The target was a DUF721 domain-containing protein from unclassified Acidobacteriota.

Target sequence: MVPIQHFAGSVLAELVRRQPASKERTSFAWSLAVGPALARVTTVELDQGVLAVRAKDRRWIPEIERARDVVLQKMQQLLGRDEVKKIKTRH

Starting nanobody, numbered sequentially along the chain: EVQLVESGGGLVKPGGSLRLSCAASGFTFSDYIMAWFRQAPGKEREFVSAISSSGLALYADSVKGRFTISRDNAKNSLYLQMNSLRAEDTAVYYCAAMKFVFGDIFNTQADVWGQGTLVTVSS

Co-folded model of the target and the binder:
């Protein structure tokens, strides 16, 4: 039996939130919110509360749109309520 | 069985460099978020660096600019390049893995830890 200290998702989320604002932090948070598969086919930029999501293929846009409210809540939990106010999608 | 084995620790003078390795087995390495933690004698284990399954990295402020985390999914290996080492970097360094569960990060608890490798920074 190996002694264990928890590397839990909640700990990881706290570590992300403590990072200085940057494109790297935003991208890392996005990958946690949507998972590695969707993150690989999208890019994100955060500007003045608007998270602009660009999909590499327009077929992903409906999936992102269906999950918009859930993803927004997760991004707010990861980066801060006031840091992300809306999501905009594009191809 | 899932295992993580660290290597590359040792004795180094201040200002020196070491490269730590962590060999993973028993799981699909590319599905995991990987991290380094360290624990100095008498202190709590602290975060050093993490790398997502897609290669995005985070660092503790105390090591930013000096340490570089990387992964090689083909070799199931995690690395930590440590430059400009200081006495306060002396610790046992642990490799850790957490399997990502899409959409449920706040409830995910899948801790796999290595046994640690000792890094001593001393004159």
């Amino acid at each position: 039996m190996v002694p264990i200290q928890h590397f839990a998702g909640s700990v990881l989320a706290e570590l992300v939130r403590r990072q200085p604002a940057s494109k790297e932090r935003t991208s890392f948070a996005w990958s946690l919110a949507v998972g590695p598969a969707l993150a690989r086919v999208t890019t994100v930029e955060l500007d003045q509360g608007v998270l602009a999501v660009r999909a590499k293929d327009r077929r992903w846009i409906p999936e992102i749109e269906r999950a918009r409210d859930v993803v927004l809540q997760k991004m707010q939990q990861l980066l801060g309520r006031d840091e992300v106010k809306k999501i905009k999608t594009r191809h | 069985e899932v295992q993580l084995v660290e290597s590359g620790g040792g004795l180094v003078k201040p200002g020196g460099s070491l490269r730590l390795s962590c060999a993973a087995s028993g799981f699909t390495f590319s599905d995991y978020i990987m991290a380094w933690f360290r624990q100095a004698p008498g202190k709590e284990r602290e975060f050093v660096s993490a790398i997502s399954s897609s290669g995005l990295a985070l660092y503790a402020d105390s090591v930013k600019g000096r340490f570089t985390i990387s992964r090689d999914n083909a070799k199931n290996s995690l690395y930590l390049q440590m430059n400009s080492l200081r006495a306060e970097d002396t610790a046992v360094y642990y490799c850790a893995a957490m399997k990502f569960v899409f959409g449920d990060i706040f409830n995910t608890q899948a801790d796999v830890w290595g046994q640690g490798t000792l890094v001593t920074v001393s004159s």

All structures and effects came from a computer model's assessment of the interface, and none was checked by experiment.

The first step combined L58V in CDR2 with M98A in CDR3 and was predicted to be severely damaging. Binder L58 had rested against target V16, Q19 and F28, and binder M98 against target F7, A8 and L12. The variant could not be placed reliably. Shortening both side chains plausibly left these largely nonpolar patches underfilled, and the starting design remained the baseline.

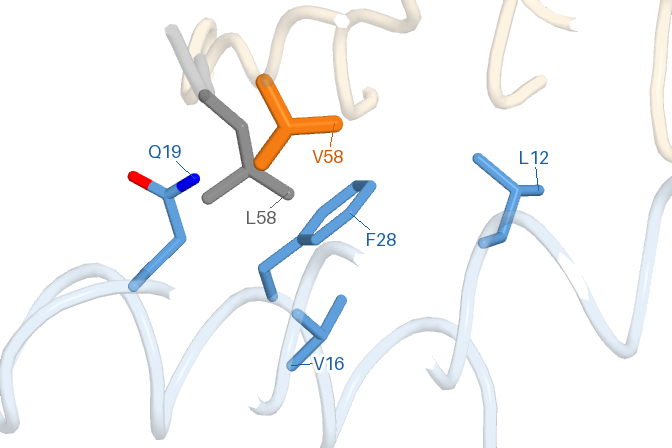
L58V is shown beside target L12, V16, Q19 and F28, with the old side chain gray, the new one orange and target residues blue. The close-ups each come from a single predicted structure, whose polar contacts are dashed; the description keeps to bonds found in a majority of the models.

With S52F and F100S, predicted affinity was far lower. Binder S52 in CDR2 had adjoined target F28, while F100 in CDR3 had covered target L32, G35 and P36. No dependable complex emerged, so crowding at the first site and lost hydrophobic contact at the second remained conjectures.

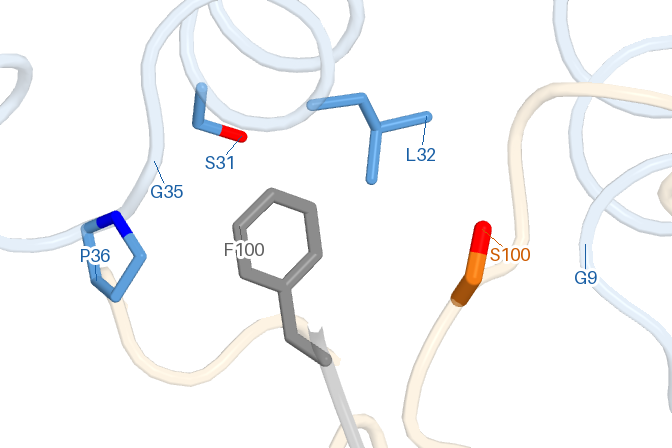
F100S is overlaid on the earlier pose, with target G9, S31, L32, G35 and P36.

The adjacent CDR2 mutations L58Q and Y59V were predicted to impair binding greatly. Binder Y59 had only grazed target Q19, whereas L58 also reached target V16 and F28. A polar amide may have suited those nonpolar residues poorly, though the variant's placement was uncertain.

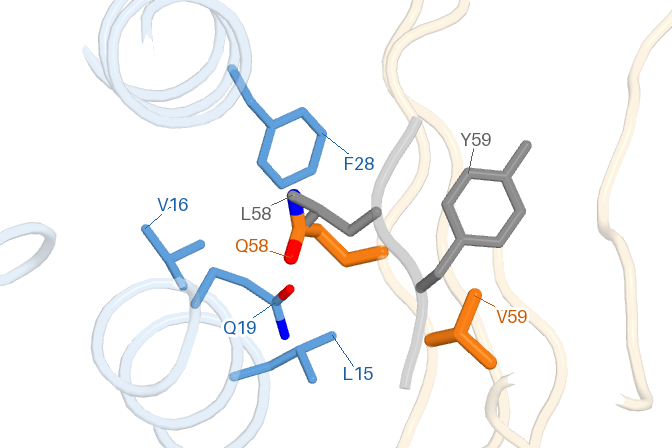
L58Q and Y59V appear with target L15, V16, Q19 and F28.

Pairing I33M with S54F lowered predicted affinity. Binder I33 in CDR1 had touched target L12, and S54 in CDR2 had lain just within reach of target R40. The step introduced a more flexible chain and a bulky ring, but the modelled complex was too uncertain to show which mattered.

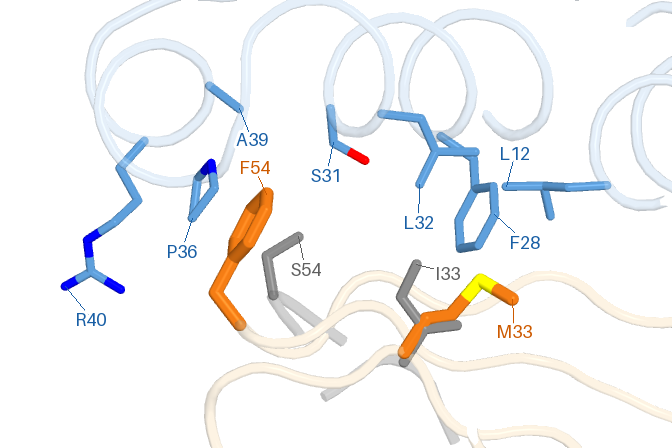
I33M and S54F appear with target L12, F28, S31, L32, P36, A39 and R40.

M98S with T108G, both in CDR3, was predicted to be highly damaging. Serine offered little to replace methionine's nonpolar contact with target F7, A8 and L12. Binder T108 had shared a backbone hydrogen bond with target G9, which glycine could also form, though perhaps from a looser loop. The new contacts could not be established.

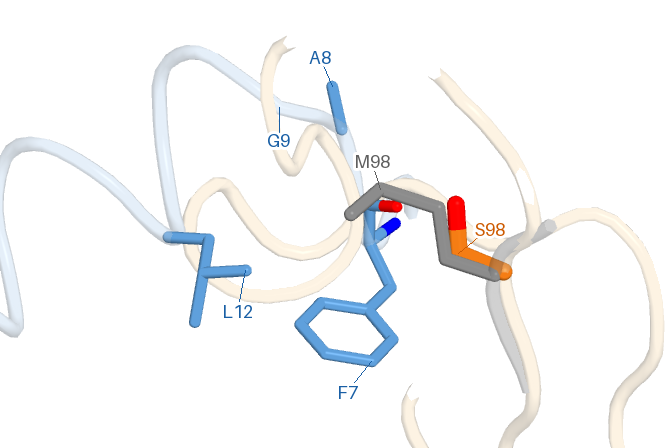
M98S is overlaid on the earlier pose, with target F7, A8, G9 and L12.

L56S with D111K was predicted to improve binding greatly, and the variant became the baseline. In CDR2, S56 retained leucine's contacts with target S27 and F28, suggesting that a small polar group sufficed beside this helix. In CDR3, K111 touched target F7 but gave up aspartate's hydrogen bonds to target H6 and the F7 backbone. These contacts did not explain so large a gain.

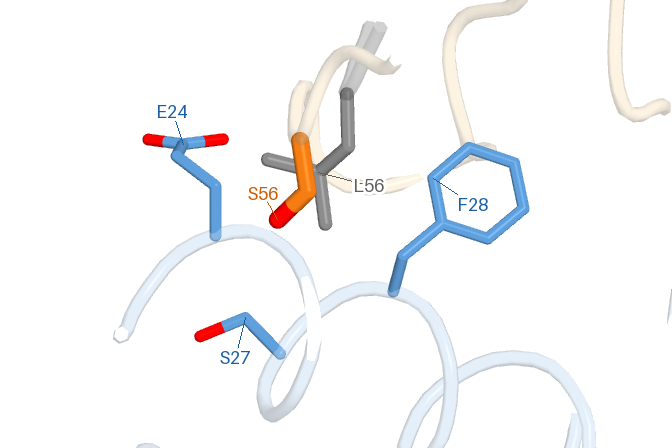
L56S is shown beside target E24, S27 and F28.

Predicted affinity was higher after S54N and F106Y, and both were carried forward. Binder S54 had by then been touching target A39; asparagine kept that contact, reached target S31 and hydrogen-bonded to the side chain and backbone of target S27. Binder S56 also gained a hydrogen bond to that serine. In CDR3, Y106 kept target S10 but lost A13 and Q77, while binder I105 gained a backbone bond to target S10. The added hydrogen bonds were a plausible source of the benefit, although neither mutation was tested alone.

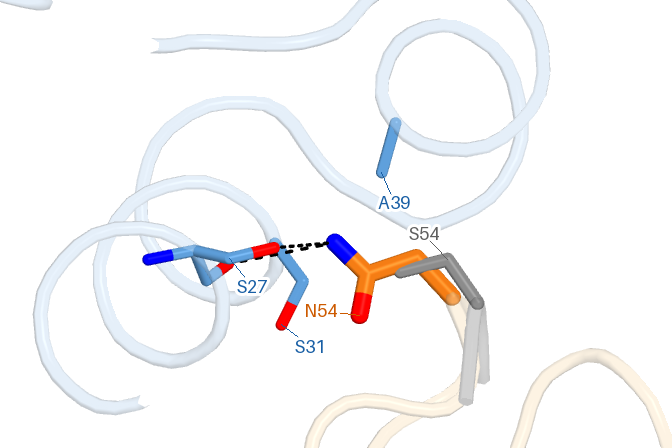
S54N is shown beside target S27, S31 and A39.

The next step, L58Q with Q109T, sharply lowered predicted affinity. Binder Q58 retained target F28 but lost V16 and Q19, and binder Y59 lost its backbone bond to target Q19. In CDR3, position 109 traded contact with target A8 for a hydrogen bond to the target F7 backbone. This second setback involving L58Q suggested that the site favored an aliphatic side chain.

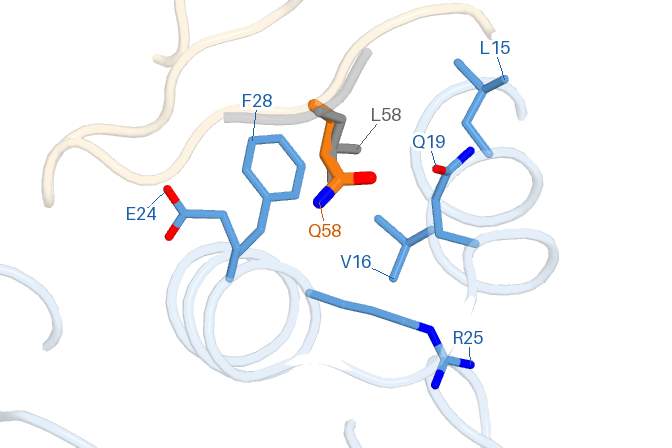
L58Q appears with target L15, V16, Q19, E24, R25 and F28.

M98L and F102D together were predicted to impair binding. In the baseline, binder M98 lay against target F7, A8 and G9, whereas leucine merely brushed target L12. F102 in CDR3 had leaned on target K74, Q77 and L78, but aspartate found no lasting partner despite the nearby lysine. Either methionine's reach or the ring's nonpolar surface may have been missed.

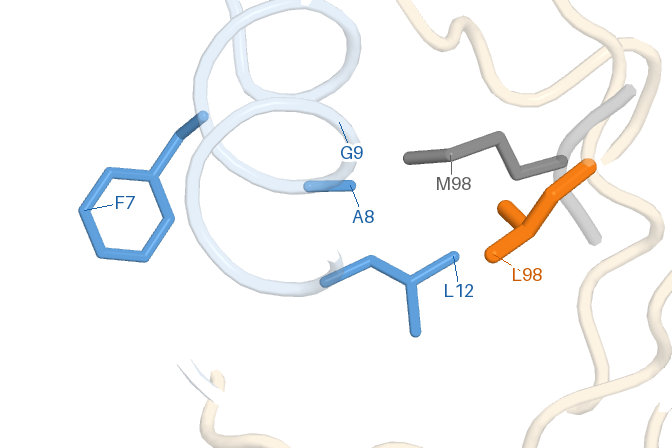
M98L is shown beside target F7, A8, G9 and L12.

For D31V with F102Q, predicted affinity was lower. In CDR1, valine preserved contact with target P36 but could not form aspartate's salt bridge to target R40. Binder Q102 left the target's K74, Q77 and L78 patch and hydrogen-bonded to the backbone of target V34, apparently too little compensation for the combined losses.

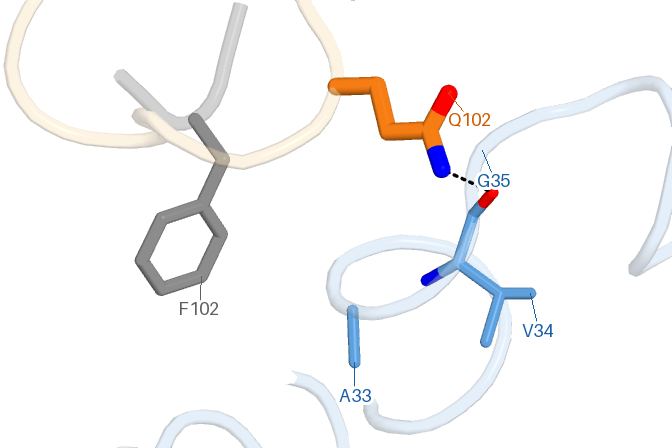
F102Q appears with target A33, V34 and G35, with the old binder superimposed on the new pose.

Combining S52N with S56V was predicted to be damaging. Both binder positions still met target F28, and valine reached target E24, but the hydrogen bond from binder S56 to target S27 disappeared. The nanobody shifted, separating its I33, A35 and S53 from target L32, F7 and P36, respectively. This face of CDR2 seemed to have little room for added bulk in its existing position.

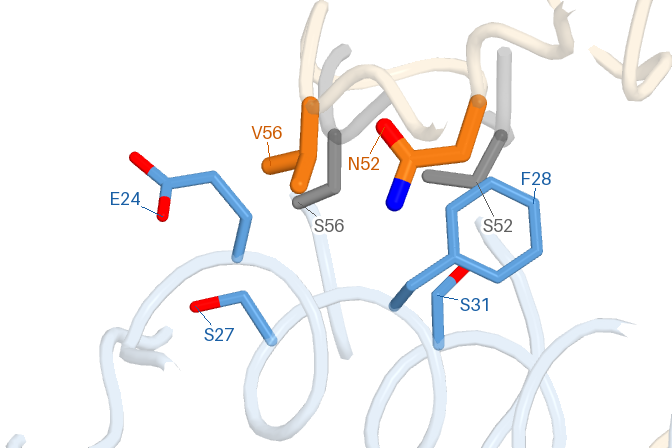
S56V and S52N appear with target E24, S27, F28 and S31.

S53T with the reversion K111D was predicted to be advantageous and set a new baseline. In CDR2, T53 touched target P36 as serine had. Binder K111 no longer had a stable partner, whereas aspartate restored the hydrogen bonds to target H6 and the F7 backbone. Framework residues F37 and E44 also reached target I4 and P3, respectively, though binder T108 and A110 lost backbone bonds. The result hinted that the earlier gain owed more to L56S than to D111K, without isolating either.

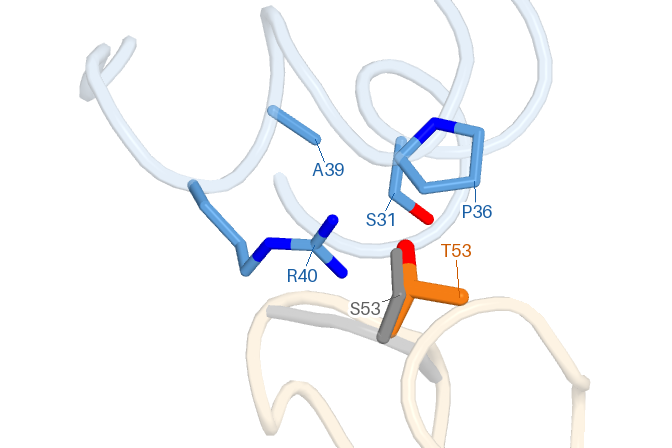
S53T is shown beside target S31, P36, A39 and R40.

S52A with L58I was predicted to be tolerated, with essentially no change, and the baseline was retained. Binder A52 kept contact with target F28 while giving up serine's hydrogen bond to target S31. Binder I58 preserved contact with target V16, Q19 and F28 and added L15. Small size at 52 and leucine-like bulk at 58 appeared sufficient, although opposing effects could have cancelled.

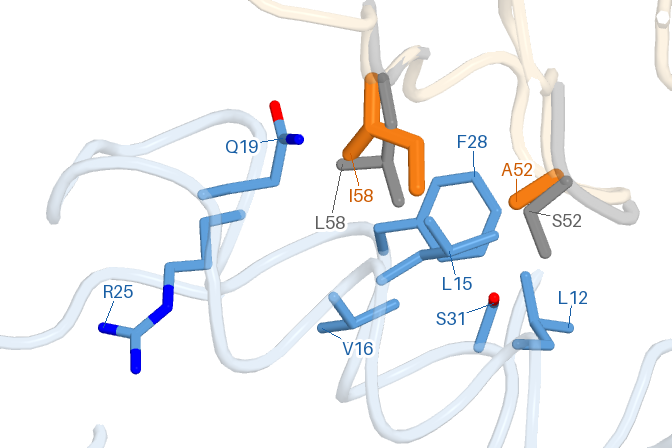
L58I and S52A appear with target L12, L15, V16, Q19, R25, F28 and S31.

After S56K and F102Y, predicted affinity was much lower. Binder K56 stayed against target S27 and F28 but lacked serine's hydrogen bond. Binder Y102 left target K74, Q77 and L78 for a glancing contact with target E63, suggesting that an aromatic ring alone did not guarantee the fit.

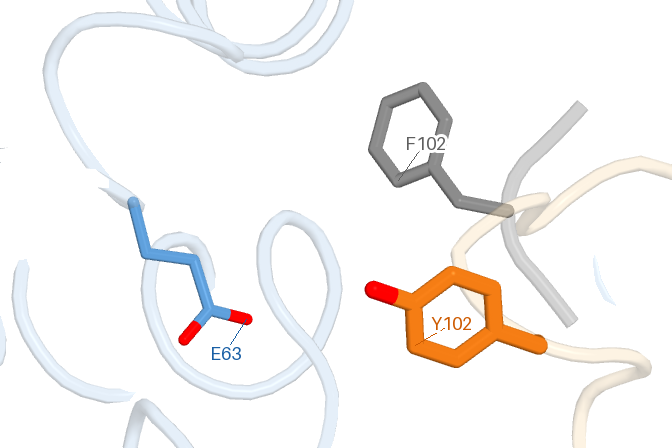
F102Y appears with target E63, with the old binder superimposed on the new pose.

S30R with S52Y was predicted to impair binding severely. S30 in CDR1 had bonded through its backbone to target R40, and binder S52 had sat against target F28 and S31. The variant had no trustworthy placement. Repulsion between arginines was possible, as was crowding by tyrosine, which would fit the other enlargements at 52.

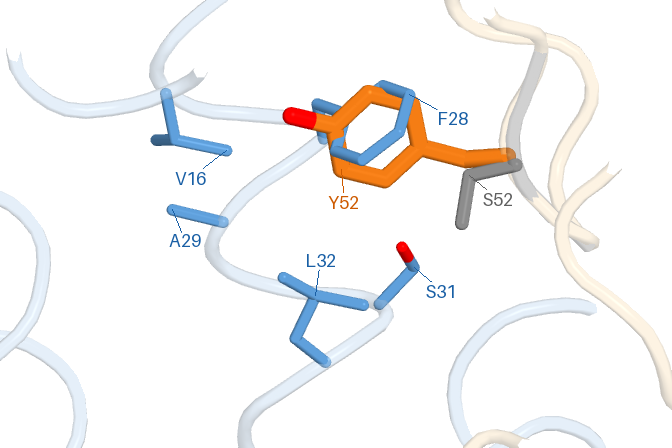
S52Y is overlaid on the earlier pose, with target V16, F28, A29, S31 and L32.

The pair S56G and D111N was predicted to be strongly damaging. Glycine lost the hydrogen bond to target S27 and scarcely reached target F28. Asparagine, although close to aspartate in shape, kept no consistent hold on target H6 or F7. Losing polar attachments in both CDR2 and CDR3 may have accounted for the size of the decline.

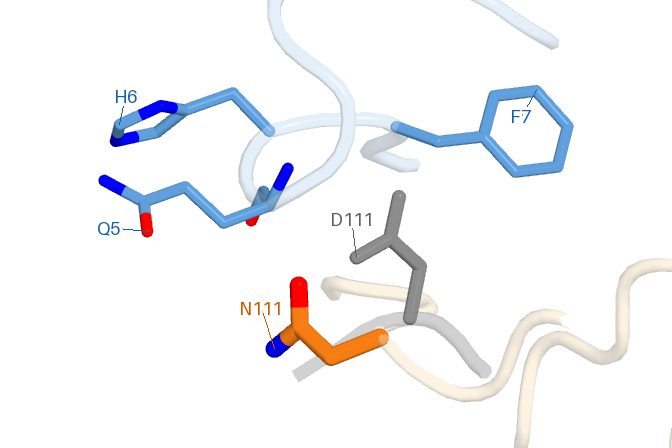
D111N is shown beside target Q5, H6 and F7.

The best design overall carried S53T, S54N, L56S and F106Y, with D111 restored, and its predicted affinity was far higher than the start's. Its interface was modelled with confidence.

Final sequence: EVQLVESGGGLVKPGGSLRLSCAASGFTFSDYIMAWFRQAPGKEREFVSAISTNGSALYADSVKGRFTISRDNAKNSLYLQMNSLRAEDTAVYYCAAMKFVFGDIYNTQADVWGQGTLVTVSS

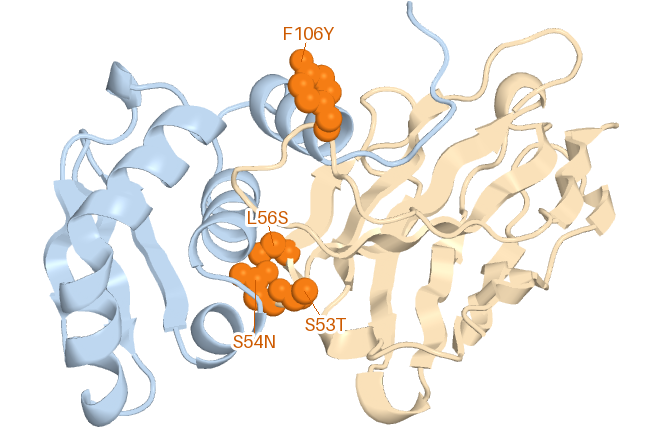
The whole final complex shows the target in pale blue and the binder in pale orange, with side chains that differ from the start as orange spheres.

Although paired mutations left individual contributions uncertain, the predictions favored a compact, polar CDR2 against the target helix bearing S27, F28 and S31. On the binder, this meant serine or alanine at 52, hydrogen-bonding asparagine at 54 and serine at 56. They also favored well-fitted hydrophobic side chains: leucine or isoleucine at binder 58 against target V16 and F28, methionine at 98 against target F7 and A8, phenylalanine at 100 against target L32, and phenylalanine at 102 against target K74, Q77 and L78. Binder aspartates at 31 and 111 supplied partners for target R40 and H6, respectively. The predictions disfavored variants that enlarged binder position 52, replaced serine at 56, made 58 shorter or polar, or substituted the CDR3 residues M98, F100 or F102.